# Nanobody variants against a bacterial HU family DNA-binding protein

Target, HU family DNA-binding protein (Bacteria): MNKGDLINKIAESAKITKAQATDALNAVLDGINGELKSGGKVTLIGFGTFSVSVREARTGRNPQTGASIKIGAKKVVKFKPGKELSDSVN
Starting nanobody, numbered sequentially like the target: EVQLVESGGGLVQAGGSLRLSCAASGFDFEIYPMTWYRQAPGKEREWVAAIDSDGTTDYADSVKGRFTISRDNSKNTVYLQMNSLKPEDTAVYYCNVLLLTRGGRIAAYWGQGTQVTVSS

Predicted complex (target, then binder):
């Protein structure tokens, strides 16, 4: 199932046009993207939480001492399923 | 307030074992990777081991096969099991986290450290 399939499902279930369903889904995705970029979280009750964590990108070596060093940091988007969603697949 | 508190350090003979703990508070522990560093006298602080939120681990070559990092999200705690200890492992051990702050900036937080001393 892709984005287009979800748009069709929204349009049929909500009895709106595909154009209206497209605009609605894009607004949701843009809202999530924008909040995550600003360091916030998006919580959808009964579904789950989108958030951003930070991890080291890789481990390197100091070429003069041989000591292990951290090289870089990377933001990683995370989704934590809520209990209702997690239980629904079991 | 972000707090990281290391414990479990001490004096141990070469070949011995210690388990370090880092109790974390003030942030959403379960979504962030946690990292152990160490600093031996007269040396730069060095990276030791890391564990991601999904349990994926990575180790410095000097400790692979001897050290095991783990986490318990129910206790907001990360552990470092150190086996087959060598005098070269003598250092202050620190836990560390990188957090995403308001405005999308990355900030580093450190504990005060726990001393590990390995006698020959």
């Amino acid at each position: 199932m892709n984005k287009g399939d979800l748009i069709n499902k929204i349009a049929e279930s909500a009895k709106i046009t595909k154009a209206q369903a497209t605009d609605a889904l894009n607004a949701v995705l843009d809202g999530i993207n924008g909040e995550l970029k600003s360091g916030g979280k998006v919580t959808l009750i009964g579904f789950g939480t989108f958030s951003v964590s930070v991890r080291e990108a890789r481990t390197g070596r100091n070429p003069q001492t041989g000591a292990s060093i951290k090289i870089g940091a990377k933001k990683v988007v995370k989704f934590k399923p809520g209990k209702e969603l997690s239980d629904s697949v079991n | 307030e972000v707090q990281l508190v290391e414990s479990g350090g001490g004096l141990v003979q070469a070949g011995g074992s210690l388990r370090l703990s880092c109790a974390a508070s003030g942030f959403d522990f379960e979504i962030y990777p946690m990292t152990w560093y160490r600093q031996a006298p007269g040396k730069e602080r060095e990276w030791v081991a890391a564990i991601d939120s999904d349990g994926t681990t990575d180790y410095a070559d000097s400790v692979k096969g001897r050290f095991t990092i783990s986490r318990d999200n129910s206790k907001n705690t990360v552990y470092l099991q150190m086996n087959s200890l060598k005098p070269e492992d003598t250092a202050v051990y620190y836990c560390n986290v990188l957090l995403l702050t308001r405005g999308g900036r990355i900030a580093a937080y450190w504990g005060q450290g726990t001393q590990v001393t390995v006698s020959s």

All structures here, and all verdicts on binding, come from a structure prediction model's confidence in the interface; nothing has been measured in the lab.

## Pro33Leu

This variant changes one residue in the binder's CDR1. In the starting design, Pro33 packs against the target's Val54 and Arg55. Relative to the running best, here the starting design, the substitution likely makes the binder neither tighter nor looser. The model finds no clear placement for Leu33, so the contacts do not explain the tie. The starting design stays the running best.

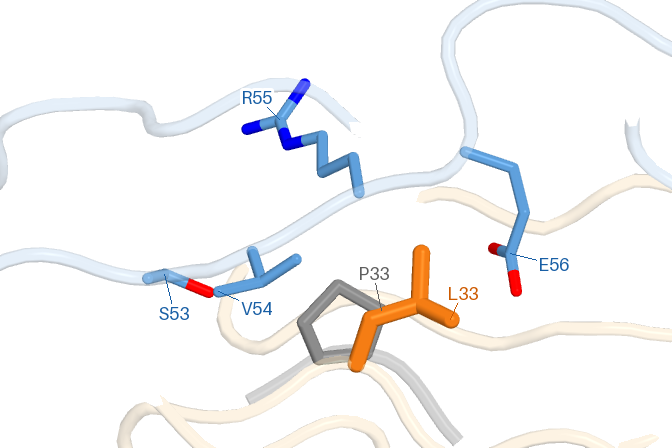
Pro33Leu, old side chain gray and new one orange, with target residues Ser53, Val54, Arg55 and Glu56 in blue. In every panel, a dashed line is a polar contact in that particular model; the description keeps to bonds found in a majority of the models.

## Leu98Glu and Gly103Ser

Both substitutions fall in CDR3. Leu98 packs on the target's Val54, while Gly103 pairs backbone to backbone with the target's Ser38. For binding to the target, the pair is predicted to be harmful, and it is not carried forward. Neither new residue settles into a reliable position. Glu98 puts a charge where a greasy side chain met a valine, which may be part of the problem, but the two changes are not separated.

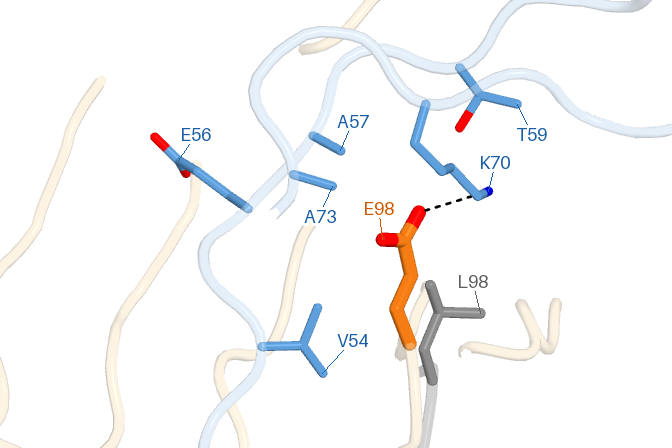
Leu98Glu beside target residues including Val54, Glu56 and Ala57.

## Leu100Trp

Leu100, also in CDR3, packs on the target's Gly39, Val52 and Lys75. Given Leu100Trp, the variant is expected to surpass the running best in binding the target, and it becomes the new running best. Trp100 keeps all three packing contacts and adds a side-chain hydrogen bond to the backbone of the target's Leu36. Two neighbors give up contacts with Lys75: Gly104 its hydrogen bond, Ile106 its packing. The larger aromatic surface, with a polar group of its own, probably outweighs those losses.

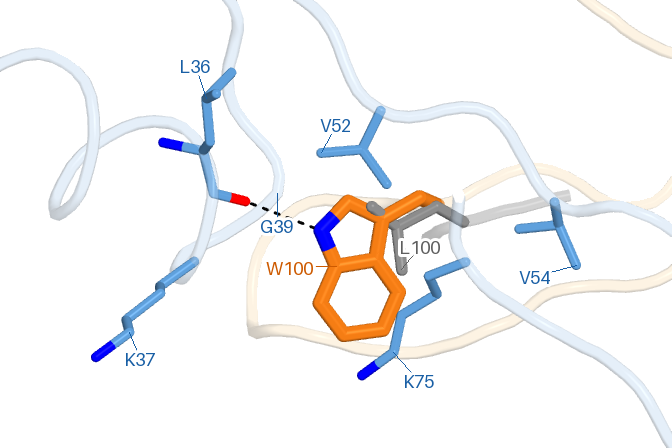
Leu100Trp against target residues Leu36, Lys37, Gly39, Val52, Val54 and Lys75.

## Ile106Leu

Ile106 sits near the end of CDR3 and packs on the target's Val54. What Ile106Leu produces, where the target is concerned, is much weaker predicted binding, so the Trp100 design stays in place. The model no longer places the residue reliably. Isoleucine and leucine are equally greasy and equal in size, so the difference presumably lies in their shape.

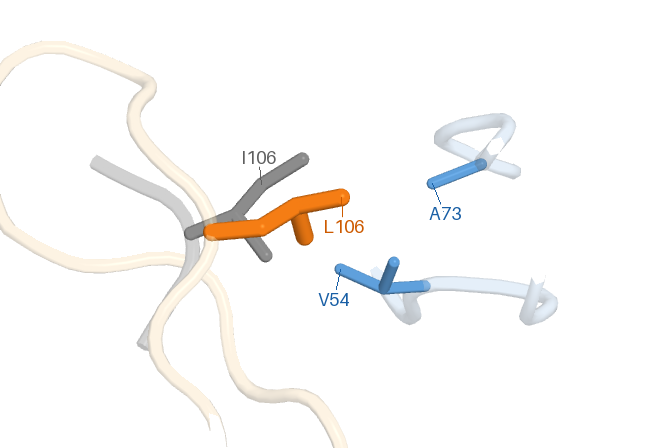
Ile106Leu laid onto the earlier design's pose, with target residues Val54 and Ala73.

## Glu30Asp and Ile31Leu

These neighbors are in CDR1. Glu30 packs on the target's Lys80 and forms a salt bridge with it; Ile31 makes a hydrogen bond to Ser53 through its own backbone. Together, the substitutions likely make the binder neither tighter nor looser than the running best, which is kept. Asp30 still packs on Lys80 but loses the salt bridge, and Leu31 now packs on Lys80 too. Nearby, Tyr32 loses its hydrogen bond to the backbone of Val52. The gains and losses may simply offset each other.

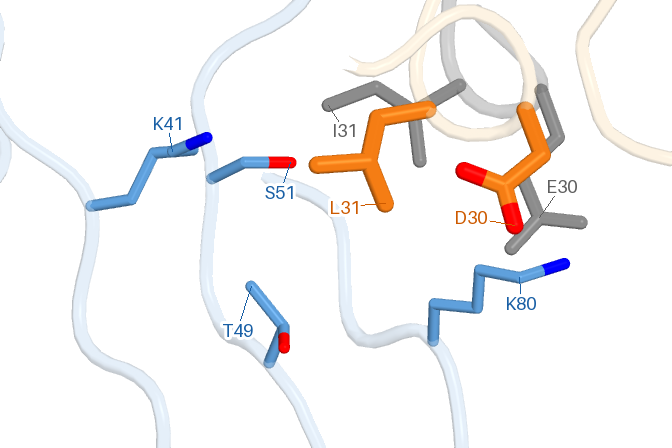
Glu30Asp and Ile31Leu near target residues Lys41, Thr49, Ser51 and Lys80.

## Ser53Thr

Ser53, in CDR2, makes a hydrogen bond to the target's Lys78. For binding to the target, Ser53Thr is predicted to be inconsequential, and the running best does not change. Thr53 keeps the bond to Lys78, as might be expected when one small hydroxyl side chain replaces another. Tyr32 loses its hydrogen bond to the backbone of Val52, at no evident cost.

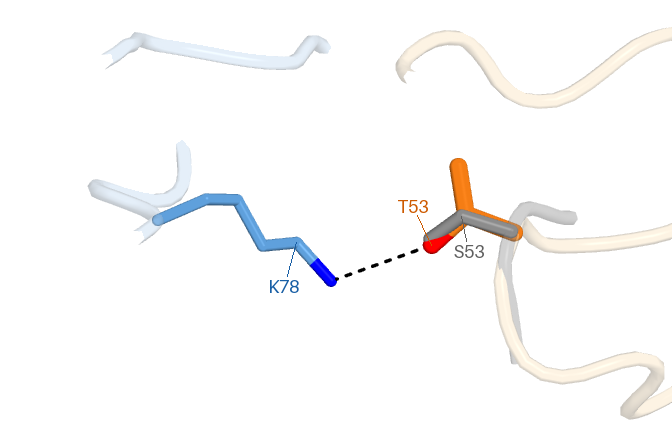
Ser53Thr and the target's Lys78.

## Asp52Glu and Trp100Leu

Asp52, in CDR2, lies near the target's Arg55, Arg58 and Lys78 but has only slight contact with them. Trp100 holds the CDR3 contacts described earlier. Given this pair, the variant is expected to fall short of the running best in binding the target, and it is dropped. Glu52 gains packing and a salt bridge with Arg55, while Leu100 keeps the packing but loses the hydrogen bond to Leu36. The new salt bridge evidently does not make up the difference; the smaller side chain at 100 is a plausible cause, though not an isolated one.

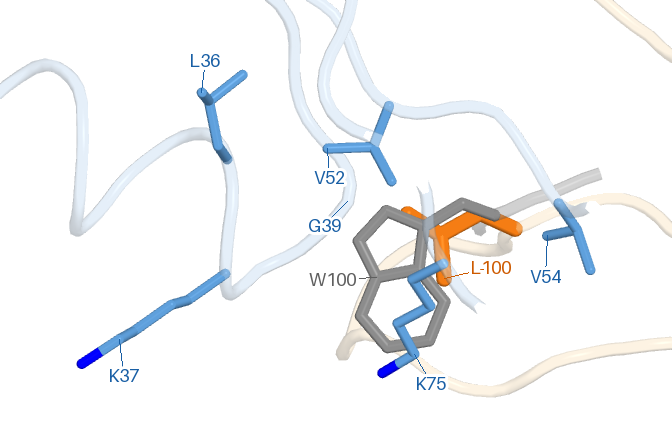
Trp100Leu against target residues Leu36, Lys37, Gly39, Val52, Val54 and Lys75.

## Tyr32Arg and Asp58Asn

Tyr32 in CDR1 packs on the target's Ser53 and makes a side-chain hydrogen bond to the backbone of Val52. Asp58, at the edge of CDR2, forms a salt bridge with the target's Arg58. What the pair produces, where the target is concerned, is much weaker predicted binding, and the running best stands. Neither new residue is placed with any certainty. One substitution adds a positive charge and the other removes a negative one, a poor match for a surface rich in lysine and arginine.

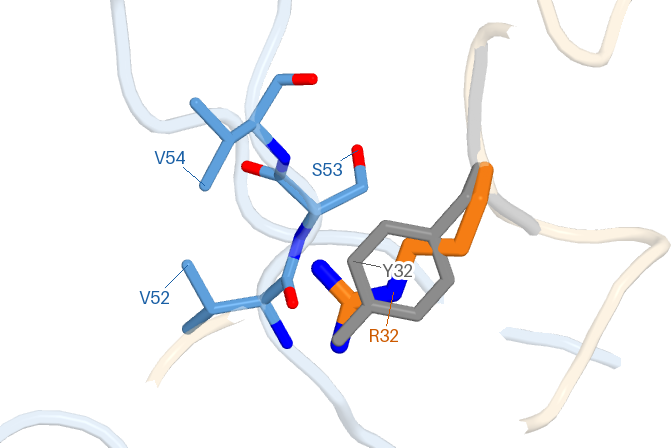
Tyr32Arg laid onto the earlier design's pose, with target residues Val52, Ser53 and Val54.

## Asp52Val

Asp52 is changed alone this time, from the same slight contact with the target's Arg55, Arg58 and Lys78. Relative to the running best, Asp52Val likely makes the binder much looser, and it is not kept. Val52 has no dependable pose. Valine cannot offer a negative charge to these three basic residues, which probably matters even where the modelled contact was slight.

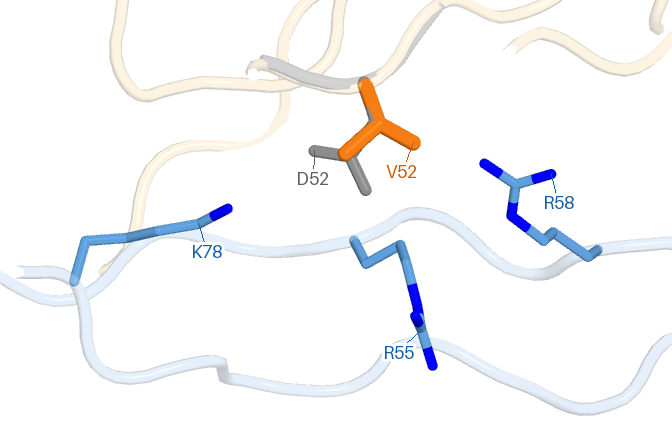
Asp52Val laid onto the earlier design's pose, with target residues Arg55, Arg58 and Lys78.

## Ile31Leu

This is one half of the earlier CDR1 pair, tested by itself. Ile31 again starts with a backbone hydrogen bond to the target's Ser53. For binding to the target, Ile31Leu is predicted to be inconsequential, so Ile31 remains. Leu31 packs on Lys80 instead, while Pro33 shifts its packing from Val54 and Arg55 to Ser53. One set of modest contacts seems to replace another.

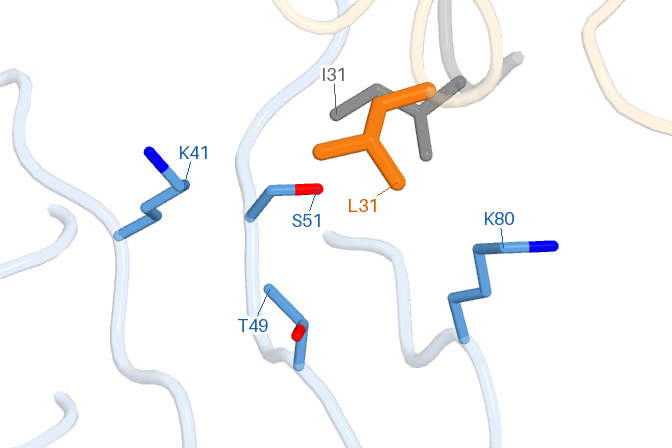
Ile31Leu near target residues Lys41, Thr49, Ser51 and Lys80.

## Tyr32Lys and Trp100Gly

Tyr32 still contacts the target's Val52 and Ser53, and Trp100 still packs on Gly39, Val52 and Lys75 while bonding to the backbone of Leu36. Given this pair, the variant is expected to fall far short of the running best in binding the target, and it goes no further. Neither new residue is confidently placed. Glycine has no side chain to replace the tryptophan's contacts, and lysine brings positive charge to a basic surface; their shares of the loss cannot be told apart.

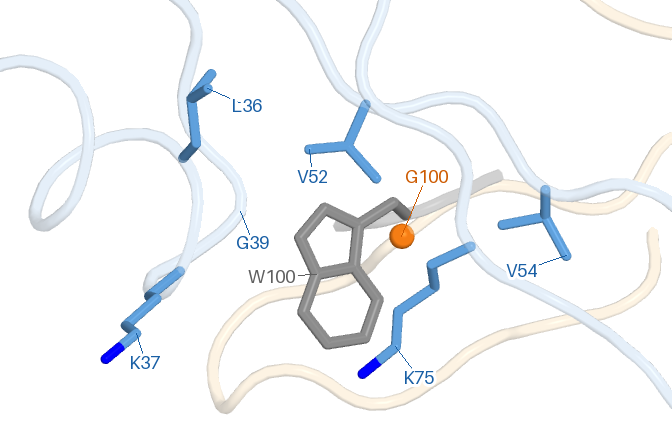
Trp100Gly laid onto the earlier design's pose, with target residues including Leu36, Gly39, Val52 and Lys75.

## Glu30Asp

The other half of the CDR1 pair is now tested alone. Glu30 packs on the target's Lys80 and forms a salt bridge with it. What Glu30Asp produces, where the target is concerned, is essentially unaltered predicted binding, and Glu30 stays. Asp30 keeps both contacts, consistent with its carrying the same charge on a shorter side chain.

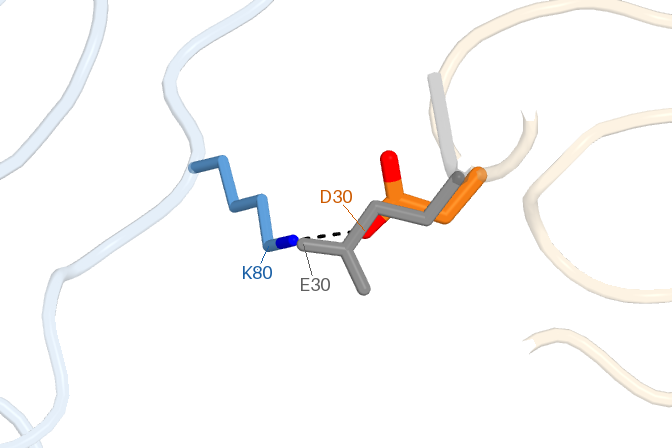
Glu30Asp and the target's Lys80.

## Pro33Arg and Leu99Ile

Pro33 packs on the target's Val54 and Arg55, and Leu99 in CDR3 only grazes Val54. Relative to the running best, the pair likely makes a tighter binder, and both substitutions are carried forward. Arg33 forms a salt bridge with the target's Glu56 and packs on Arg55 despite their like charges, while Ile99 touches Val54 as lightly as before. Asp58 now pairs with Arg55, but Tyr32 and Ser53 lose contacts. Arg33's attraction to Glu56 is the likelier source of the gain, though the pair was not split.

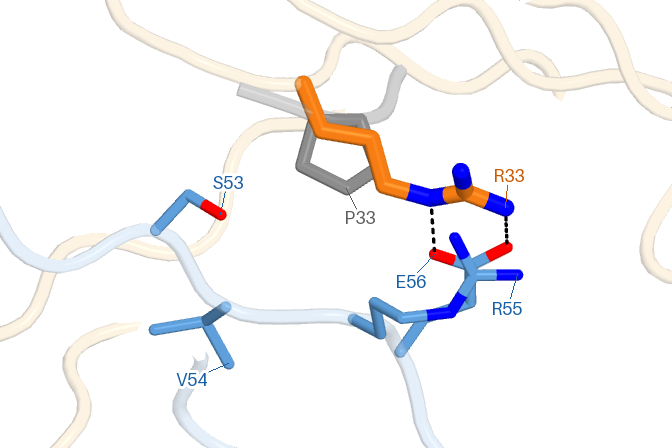
Pro33Arg near target residues Ser53, Val54, Arg55 and Glu56.

## Arg33Glu and Trp100Leu

Arg33 now holds its salt bridge with the target's Glu56 and packs on Arg55, and Trp100 keeps its usual contacts. For binding to the target, this pair is predicted to be harmful, and the running best is retained. Glu33 forms salt bridges with Arg55 and Arg58, yet Leu100 loses the hydrogen bond to Leu36, and the framework residue Trp47 loses its contacts with Glu56. Reversing the charge beside Glu56 and shrinking the tryptophan could each contribute.

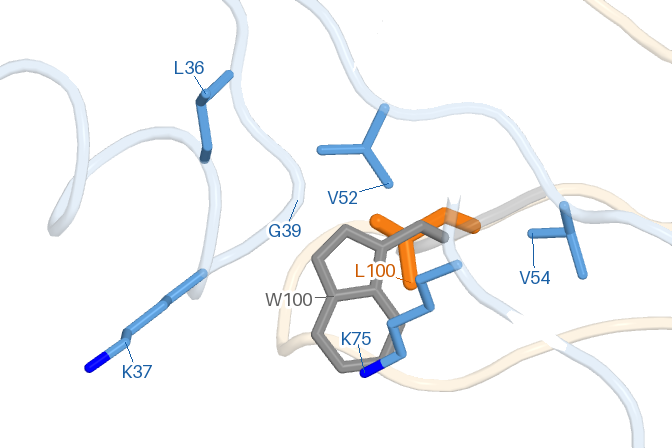
Trp100Leu against target residues Leu36, Lys37, Gly39, Val52, Val54 and Lys75.

## Asp58Leu and Thr101Ala

Asp58 forms a salt bridge with the target's Arg55, and Thr101 in CDR3 has slight contact with Ser38 and Gly39. Given this pair, the variant is expected to fall far short of the running best in binding the target, and it is set aside. Both new residues lack a trustworthy position. Leucine cannot replace aspartate's charge opposite an arginine, which likely hurts, although the part played by Thr101Ala is unknown.

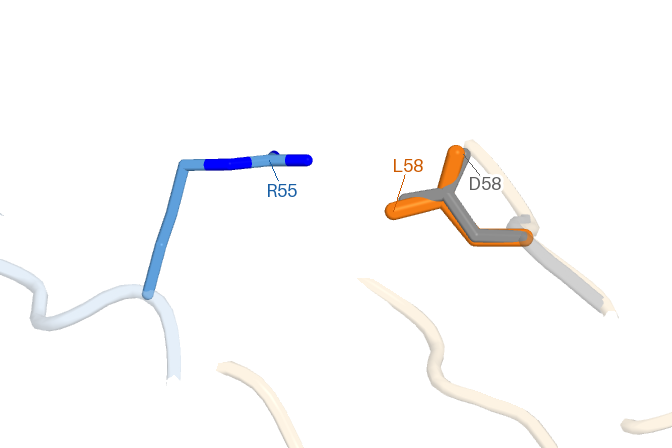
Asp58Leu laid onto the earlier design's pose, with the target's Arg55.

## Glu30Asp and Ile31Leu, with Arg33 and Ile99 in place

The CDR1 pair returns on a changed background. Glu30 now packs on the target's Lys80 without a salt bridge, and Ile31 makes only slight contact with Lys41, Ser51, Ser53 and Lys80. What the pair produces, where the target is concerned, is tighter predicted binding, and it joins the running best. Asp30 still packs on Lys80, while Leu31 packs on Lys41, Thr49 and Lys80. That fuller greasy contact may account for the gain, but neither substitution was tested alone on this background.

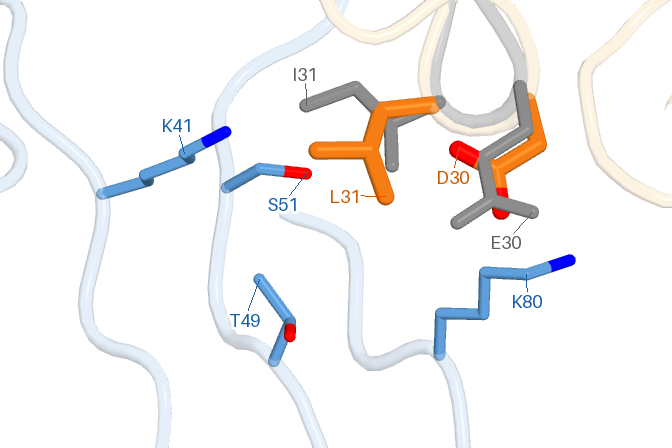
Glu30Asp and Ile31Leu near target residues Lys41, Thr49, Ser51 and Lys80.

## Tyr32Asn

Since Arg33 arrived, Tyr32 has had little to do, with only slight contact with the target's Val52. Relative to the running best, Tyr32Asn likely makes a tighter binder, and it is carried forward. Asn32 itself has no lasting contact with the target, but its neighbor Asp30 regains a salt bridge with Lys80. Perhaps the smaller side chain gives the loop room to make that contact.

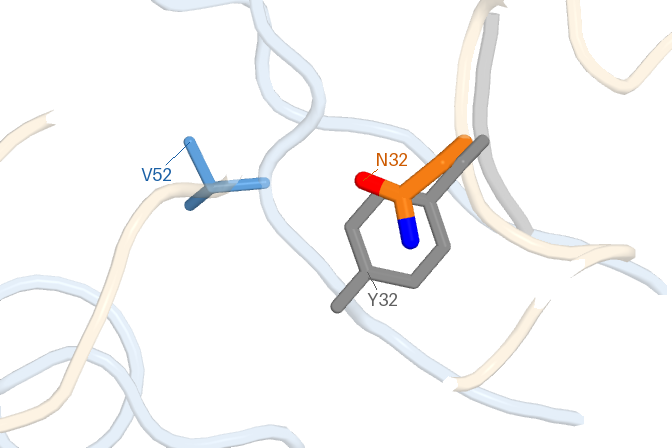
Tyr32Asn and the target's Val52.

## The overall best design

The overall best is the design ending with Tyr32Asn. It differs from the start by Glu30Asp, Ile31Leu, Tyr32Asn, Pro33Arg, Leu99Ile and Leu100Trp, and is predicted to bind far better, with moderate confidence in the modelled interface.

Final nanobody: EVQLVESGGGLVQAGGSLRLSCAASGFDFDLNRMTWYRQAPGKEREWVAAIDSDGTTDYADSVKGRFTISRDNSKNTVYLQMNSLKPEDTAVYYCNVLIWTRGGRIAAYWGQGTQVTVSS

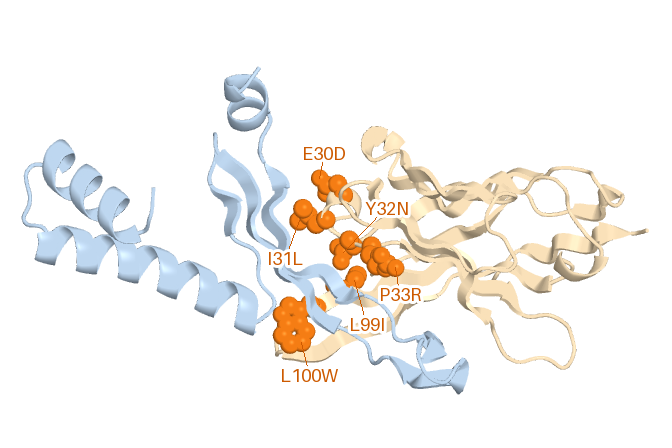
The whole final complex, target pale blue and binder pale orange, with the changed side chains as orange spheres.

## What this target wants from a binder

The predictions favor a binder that combines a greasy, aromatic CDR3 with acidic side chains around it. Position 100 is the clearest case: tryptophan improves on leucine when tested alone, and every variant that gives it up is predicted to be worse, though always alongside another change. Position 106 favors isoleucine, and even leucine is costly there. Position 98 seems to want a greasy residue against the target's Val54, with the caveat that glutamate was tried only together with Gly103Ser.

The target's lysines and arginines call for negative charge. Aspartate at 52 matters by itself, since valine there is predicted to be much worse. Aspartate at 58 also looks important, but both of its replacements came with partners. At position 30, aspartate and glutamate are about equal when swapped alone.

Arginine at 33 is the useful exception, probably because the target's Glu56 is within reach; its gain came together with Leu99Ile. Leucine at 31 helps only with Asp30 on the later background. Position 32 favors small, neutral asparagine once Arg33 is present, while lysine and arginine there appear only in variants predicted to be much worse.

What the predictions advise against is losing acidic residues at 52 or 58, adding positive charge at 32, and trimming Trp100. They also warn against judging by new salt bridges alone: Glu52 and Glu33 both gained them, in variants still predicted to bind less well.